# Minibinder design against a stress-response A/B barrel domain-containing protein

The target is a stress-response A/B barrel domain-containing protein.

Target sequence: MIYIFNEKRTMIETQTADKGQIQHFVMFWLKPQLTKTEIADFANFFESLKPIKYIKTLSYGLAANTPVRPVTDNSFTYSLTITFANIADHNAYQEDKAHLDAVEKFSKNWYRVVVHDTVIS

Starting binder sequence: MRERVIFERPAPDPPGYVIQVLLVEEDGRTTYHVAVAPPGAPIPDVDWEEITEEEMMAYLRQV

Here is the predicted structure of the unmutated complex.
């Protein structure tokens, strides 16, 4: 039922709050019925996240027109990259009201999302 | 019946697997399901667990 809930608890319990920077990388596929204007307006989701104090860096953009290769997946609409100073800041971002409000407001616009979290060496 | 994966991230165990949230639409009704699965295959015969809409939203909040 609750792999995300169990993963979150397990990750908190098994990792120290002070370990290395976290890169939070998300790919969004937006609903195919969105207009070009609605796709462009989705950037307001990312812009609404910028004031959250736990974010160290934030960048986002559209999938690039790099050549198609077997190892690349440029089929997404937008990607988001956020870095956090540590896991505790990542977890605080996840529970921040601005983040929760942004997801509530904009999640109707995507039909698929993929998340990767990395400890930056 | 229409089904699609709406959320995916790597599972911590086993390595190389993913946690997927599946949306199923049938006769105007929507249900949500979660499983650990090999990447790229929302397979109906894996151990999908039906979850509530609020539980599905908790996955989407990981963005």
């Amino acid at each position: 039922m609750i792999y995300i809930f169990n993963e979150k608890r397990t990750m908190i319990e098994t990792q120290t709050a002070d370990k290395g920077q976290i890169q939070h990388f998300v790919m969004f596929w937006l609903k195919p019925q969105l207009t070009k204007t609605e796709i462009a307006d989705f950037a307001n989701f990312f812009e609404s996240l910028k004031p959250i104090k736990y974010i160290k860096t934030l960048s986002y953009g559209l999938a690039a027109n790099t050549p198609v290769r077997p190892v690349t997946d440029n089929s997404f609409t937008y990607s988001l990259t956020i870095t956090f100073a540590n896991i505790a800041d990542h977890n605080a971002y996840q529970e921040d009201k601005a983040h929760l409000d942004a997801v509530e407001k904009f999640s109707k616009n995507w039909y698929r999302v993929v998340v990767h979290d990395t400890v930056i060496s | 019946m229409r089904e699609r994966v709406i959320f995916e991230r790597p599972a911590p165990d086993p390595p190389g697997y993913v946690i997927q949230v599946l949306l199923v639409e049938e006769d105007g009704r929507t249900t949500y399901h979660v499983a650990v699965a090999p990447p790229g295959a929302p397979i109906p015969d894996v151990d999908w667990e039906e979850i509530t809409e609020e539980e599905m939203m908790a996955y989407l909040r990981q963005v």

Every structure and every statement about binding here comes from computational prediction, with nothing measured.

## Mutant 1: I6T

With I6T, predicted binding is weaker than for the starting design. I6 sits in the binder's first strand, where its side chain rests against target Y111 and its backbone pairs with target V113. With threonine, the model cannot place the binder reliably. A smaller, more polar side chain probably covers the tyrosine ring less well and so gives the strand pairing less support. The starting design remains the current lead.

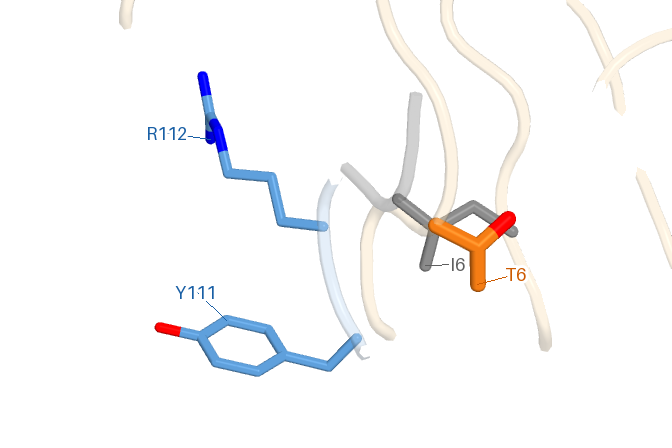
I6T near target Y111 and R112, with the old side chain in gray, the new one in orange and target residues in blue. The close-ups each come from a single predicted structure, whose polar contacts are dashed; the text follows the consensus of the predictions, so the two can differ.

## Mutant 2: R9H

R9H weakens predicted binding. Further along the first strand, binder R9 lies against target V115 and forms a salt bridge with target D117. The histidine mutant has no dependable docked arrangement. Histidine is shorter and mostly uncharged, so it is unlikely to match arginine's reach across the valine or its attraction to the aspartate. The substitution is dropped.

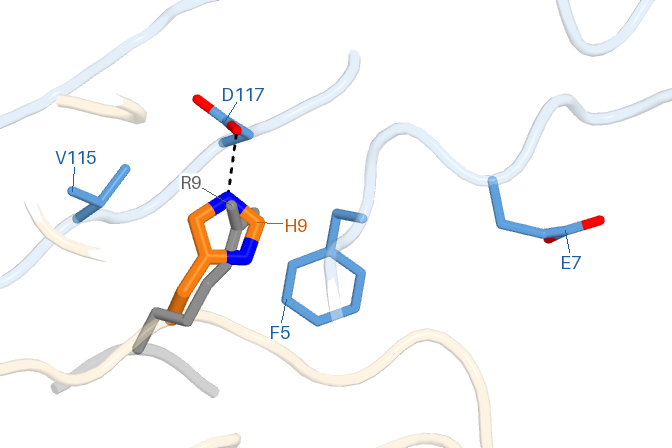
R9H with target F5, E7, V115 and D117.

## Mutant 3: L23E

Predicted binding is stronger with L23E. Position 23 is in the binder's second strand, and neither leucine nor glutamate makes lasting contact with the target. Elsewhere, binder R61 loses its contact with target V103. The contacts do not explain the gain, which may come indirectly from a change in the binder's fold or surface charge. This mutant becomes the current lead.

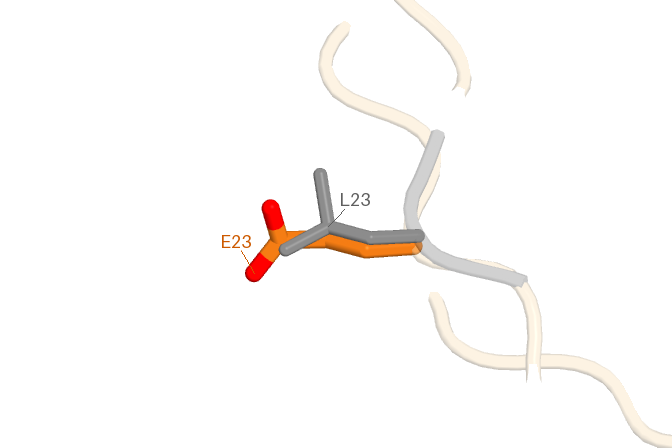
L23E, with no target residue near enough to be drawn.

## Mutant 4: R4F

R4F makes predicted binding much weaker. Binder R4, near the start of the first strand, lies against target Y111, and with phenylalanine the binder's placement becomes uncertain. Although an aromatic ring might seem a natural partner for tyrosine, arginine offers a flexible chain and a flat, charged tip that can stack on the ring while staying hydrated. A rigid, nonpolar group may be unable to do the same job. R4 stays.

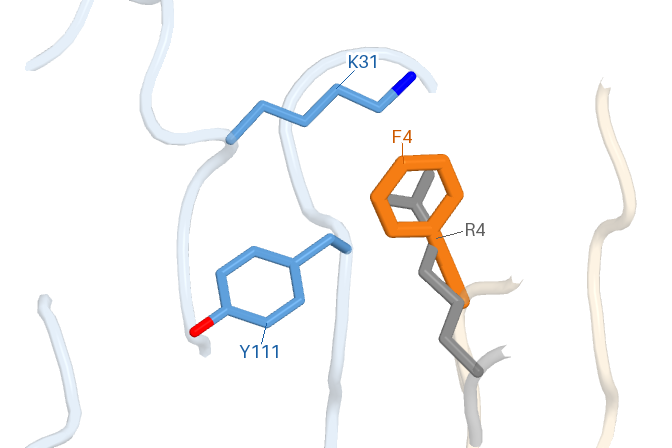
R4F beside target K31 and Y111.

## Mutant 5: R61I

Predicted binding is much weaker for R61I. In the current lead, R61 of the binder's helix touches L100 on a target helix. Isoleucine keeps that contact, adds one with target V103 and makes a backbone hydrogen bond to target H99. These added contacts do not account for the loss. Isoleucine lacks arginine's long, polar end and is less favorable in a helix, and either could matter. The current lead is unchanged.

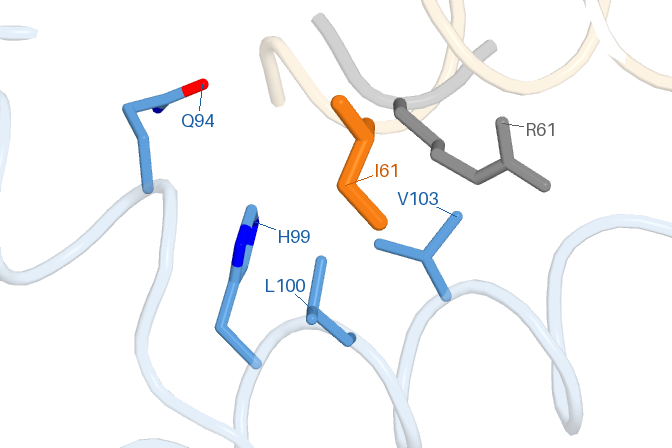
R61I among target Q94, H99, L100 and V103.

## Mutant 6: P14D

P14D strengthens predicted binding. The position lies in a binder loop after the first strand and has no persistent target contact before or after the substitution. Aspartate frees the backbone from proline's ring and adds negative charge, which might suit the loop, but no interface contact explains the result. The current lead now carries L23E+P14D.

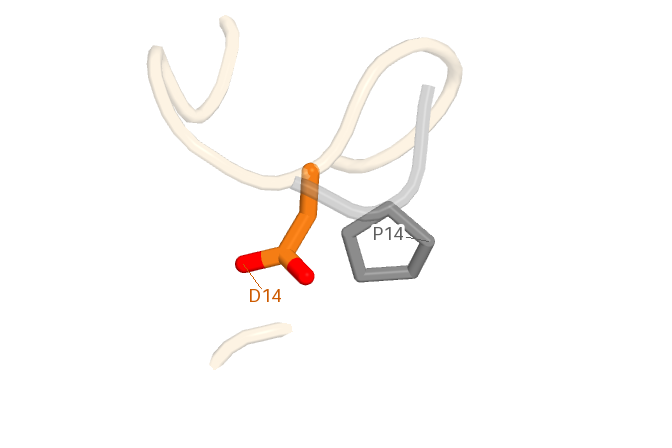
P14D, where no target residue is within drawing range.

## Mutant 7: R61K

The R61K mutant has much weaker predicted binding. Lysine retains the positive charge and the contact with target L100, and it also reaches target V103. Both replacements at binder position 61 therefore pick up V103 and still fare poorly. Charge alone is evidently not enough, and arginine's broad guanidinium group may contribute something the contacts do not reveal. R61 is retained.

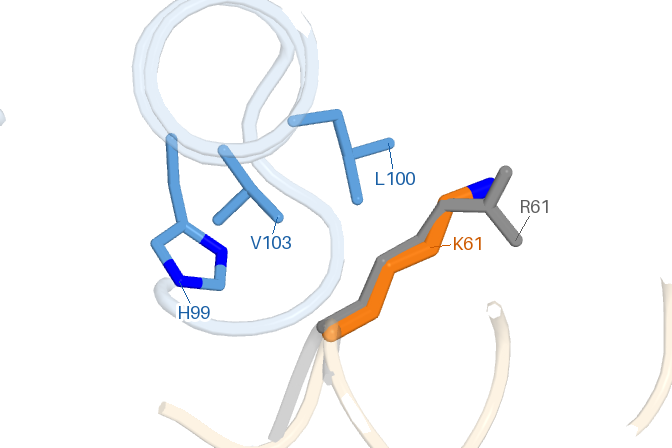
R61K next to target H99, L100 and V103.

## Mutant 8: E8Q

With E8Q, predicted binding is much weaker. Binder E8 pairs through its backbone with target V113 and V115, while its side chain forms a salt bridge with target R112. Glutamine preserves the backbone pairing and still hydrogen-bonds to R112, but as a neutral partner. Because the side chains are nearly the same shape, the comparison points to the negative charge as the important feature. The current lead keeps E8.

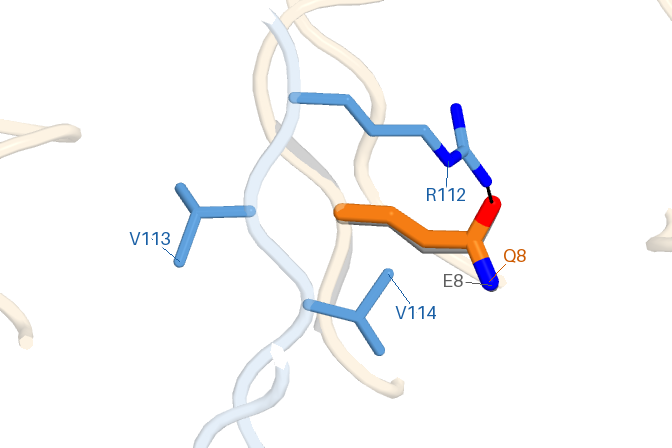
E8Q alongside target R112, V113 and V114.

## Mutant 9: E8L+R9Y

E8L+R9Y leaves predicted binding much weaker. The original binder residues form salt bridges with target R112 and D117, respectively, and the double mutant yields no trustworthy complex. Leucine and tyrosine are generally comfortable in strands, but neither can supply the complementary charge. The result agrees with the single substitutions at these positions, although the blame cannot be divided between them. Neither is carried forward.

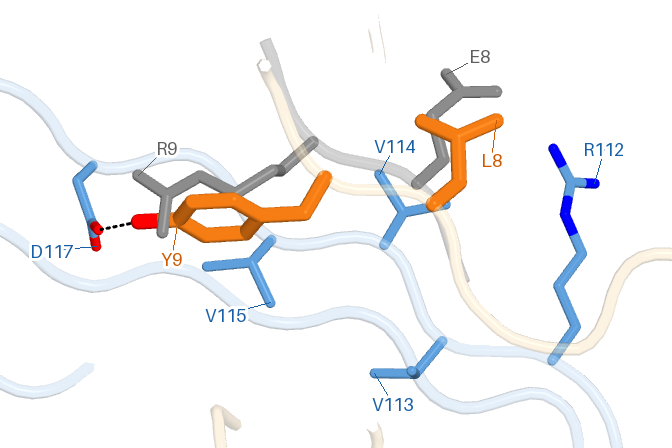
E8L+R9Y with target R112, V113, V114, V115 and D117.

## Mutant 10: Q62L

Predicted binding becomes much weaker with Q62L. Binder Q62, at the end of the helix, makes a backbone hydrogen bond to target Q94, and leucine preserves it. What disappears is the salt bridge between binder R9 and target D117. The substitution may shift how the helix and first strand sit together on the target, at the expense of a charge pair distant in sequence. Q62 stays.

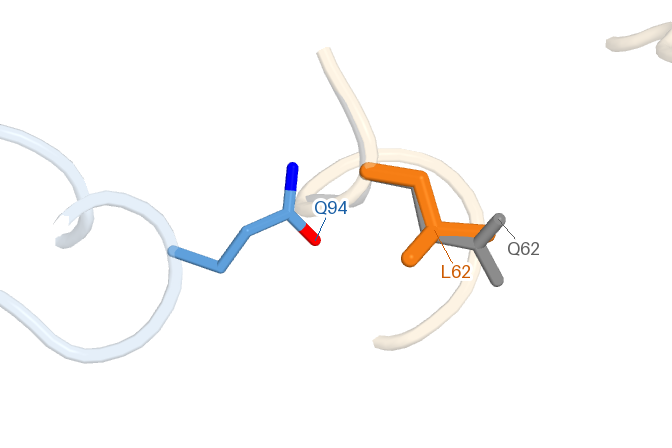
Q62L beside target Q94.

## Mutant 11: Q62Y

Q62Y gives much weaker predicted binding. In place of the backbone hydrogen bond to target Q94, tyrosine hydrogen-bonds to target H90 and presses against target Q94 and V115. The binder's helix gains further contacts: L60 makes a backbone hydrogen bond to target W110, while R61 touches target V103 and forms a salt bridge with target E104.

The first strand, however, loses ground. Binder F7 leaves target V115, and the salt bridges from binder E8 to target R112 and from binder R9 to target D117 both break. Since each replacement at position 62 costs the R9 bridge, a plausible reading is that glutamine lets the helix dock without disturbing the strand. The current lead is unchanged.

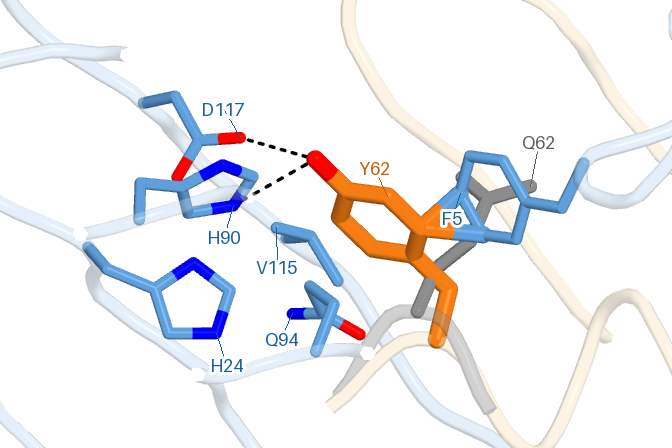
Q62Y with target F5, H24, H90, Q94, V115 and D117.

## Mutant 12: V63W

For V63W, predicted binding is much weaker. V63 is the binder's last residue. Its side chain nestles among target V26, F28, W110 and V113, and its backbone hydrogen-bonds to target H24, Y93 and H99. With tryptophan, the model finds no convincing way to dock the binder. The large ring system probably overfills this hydrophobic pocket and pulls the chain end away from its polar partners. V63 is kept.

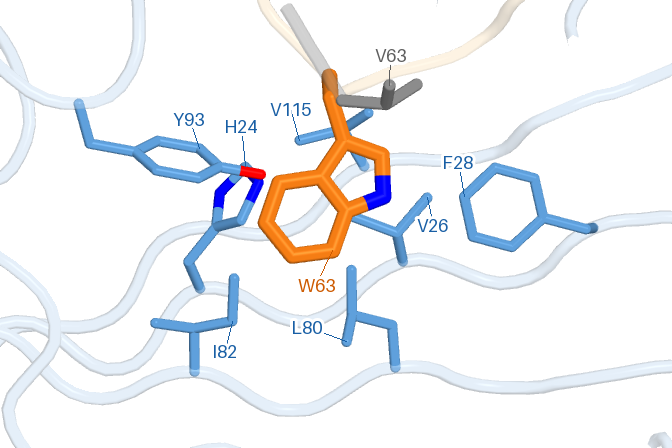
V63W laid onto the earlier design's pose, with target H24, V26, F28, L80, I82, Y93 and V115.

## Mutant 13: V5Y+V63I

Predicted binding is much weaker with V5Y+V63I. In the current lead, V5 of the binder's first strand only grazes target Y111 and R112, whereas binder V63 occupies the hydrophobic pocket. The mutant's position on the target is uncertain. Even isoleucine's extra carbon could crowd the pocket, or tyrosine could interfere with the strand pairing, and this mutant cannot separate the two possibilities. Both valines remain.

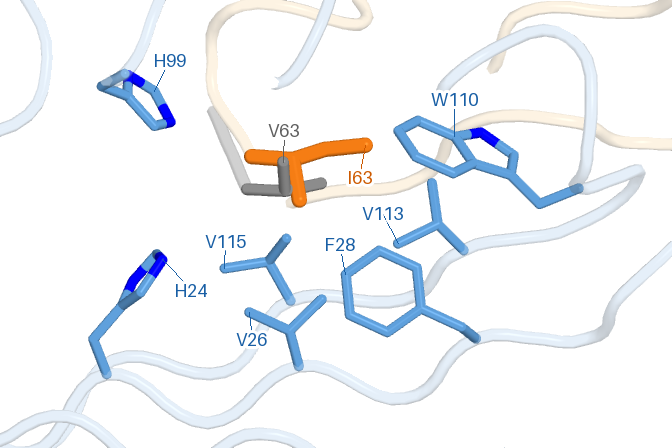
The V63I substitution, surrounded by target H24, V26, F28, H99, W110, V113 and V115.

## Mutant 14: R9Q

R9Q results in much weaker predicted binding. Binder R9 spans target V115 to reach target D117, and with glutamine no reliable complex emerges. Glutamine can donate hydrogen bonds, but it is shorter and neutral. Like histidine and tyrosine, it lacks the long, positively charged side chain that this position appears to need. The current lead keeps R9.

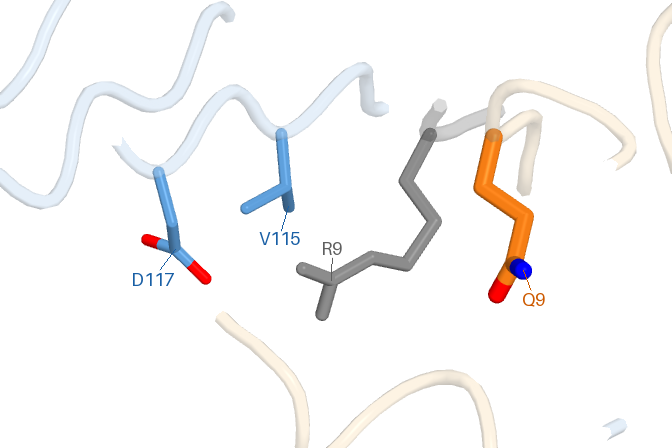
R9Q near target V115 and D117.

## Mutant 15: L60Y

L60Y makes predicted binding stronger. In the current lead, L60 of the binder's helix makes only glancing contact with target V103, S107, W110 and V113. Tyrosine settles firmly against W110 and V113. Its larger, flat ring likely fills space that leucine leaves open and gives the target tryptophan an aromatic partner. The current lead becomes L23E+P14D+L60Y.

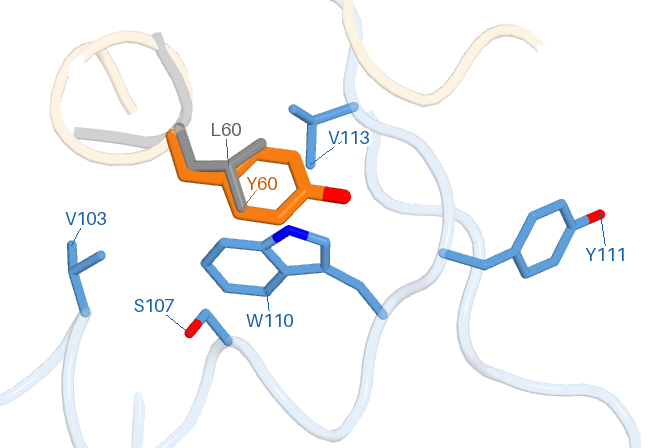
L60Y among target V103, S107, W110, Y111 and V113.

## Mutant 16: E49V

Predicted binding is essentially unchanged by E49V. Position 49 lies in a binder loop, and neither glutamate nor valine engages the target consistently. Exchanging a charged side chain for a nonpolar one seems to matter little at this spot away from the interface. With no clear gain, the current lead retains E49.

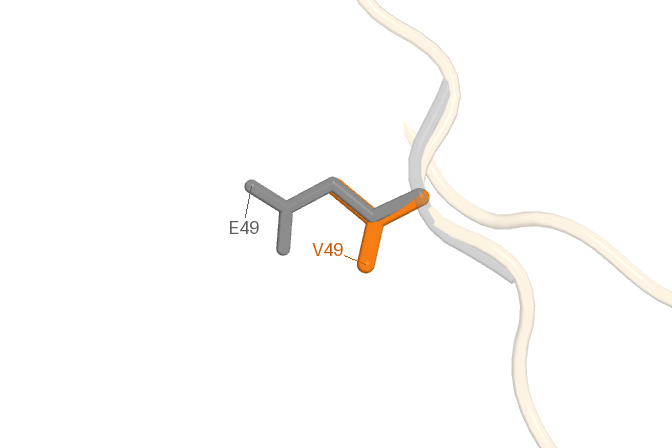
E49V, with no target residue close enough to show.

## Mutant 17: P44E+Y60W

With P44E+Y60W, predicted binding is stronger. Binder position 44 is in a loop and stays clear of lasting target contact as either proline or glutamate. At binder position 60, tyrosine lies against target W110 and V113, while tryptophan keeps W110 and exchanges V113 for S107 and Y111. Binder F7 also loses its contact with target V115.

The broader indole ring may cover this patch better, but the gain cannot be assigned to it, since P44E comes with it and earlier substitutions away from the interface also helped. Both are carried forward into the current lead.

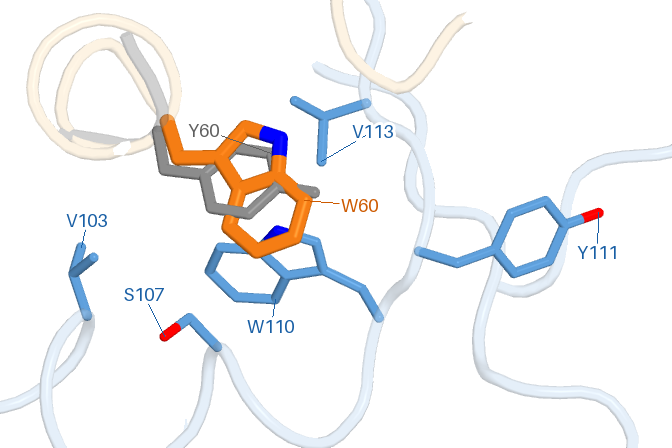
The Y60W substitution with target V103, S107, W110, Y111 and V113.

## The final design

The best design overall carries P14D+L23E+P44E+L60W relative to the start. Its predicted binding is much stronger than that of the starting design, and its interface is modelled with confidence.

Final binder sequence: MRERVIFERPAPDDPGYVIQVLEVEEDGRTTYHVAVAPPGAPIEDVDWEEITEEEMMAYWRQV

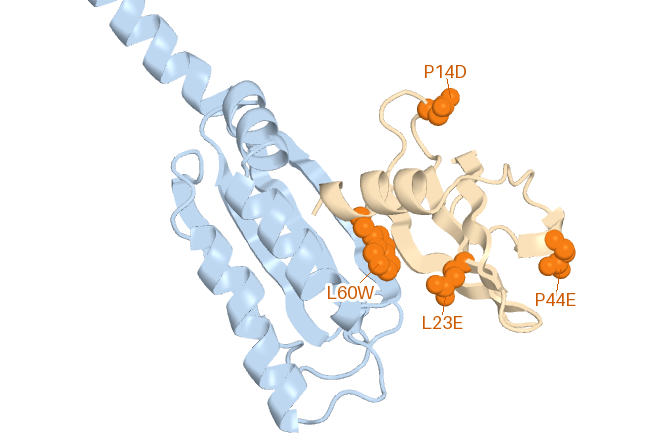
The whole final complex, with the target in pale blue, the binder in pale orange and side chains that differ from the start as orange spheres.

## What this target wants from a binder

The predictions favor a binder strand that runs along target residues 111 to 117, with backbone hydrogen bonds from binder V5 to target R112, from I6 to V113, and from E8 to V113 and V115. Complementary charges appear central: glutamate at binder position 8 for target R112, and arginine at position 9 for target D117. Target Y111 is best served, among the residues tried, by arginine at position 4 and hydrophobic isoleucine at position 6. Binder F7 and P10 rest on target V113 and H116, though neither was varied.

At the end of the binder's helix, the predictions favor a large aromatic residue at position 60 against target W110, arginine at 61 beside target L100, and glutamine at 62 beside target Q94. A compact terminal valine at 63 suits the pocket of target V26, F28, W110 and V113, with its backbone bonded to target H24 and Y93. Away from the interface, acidic residues at binder positions 14 and 23 improve predicted binding for reasons the contacts leave open, while the one at 44 was tested only alongside Y60W.

The predictions argue against neutralizing the strand's salt bridges, replacing R4 with phenylalanine or I6 with threonine, putting a bulky ring in the terminal pocket, and swapping R61 even for lysine. Extra contacts do not by themselves mean stronger predicted binding, particularly when the helix gains them at the strand's expense.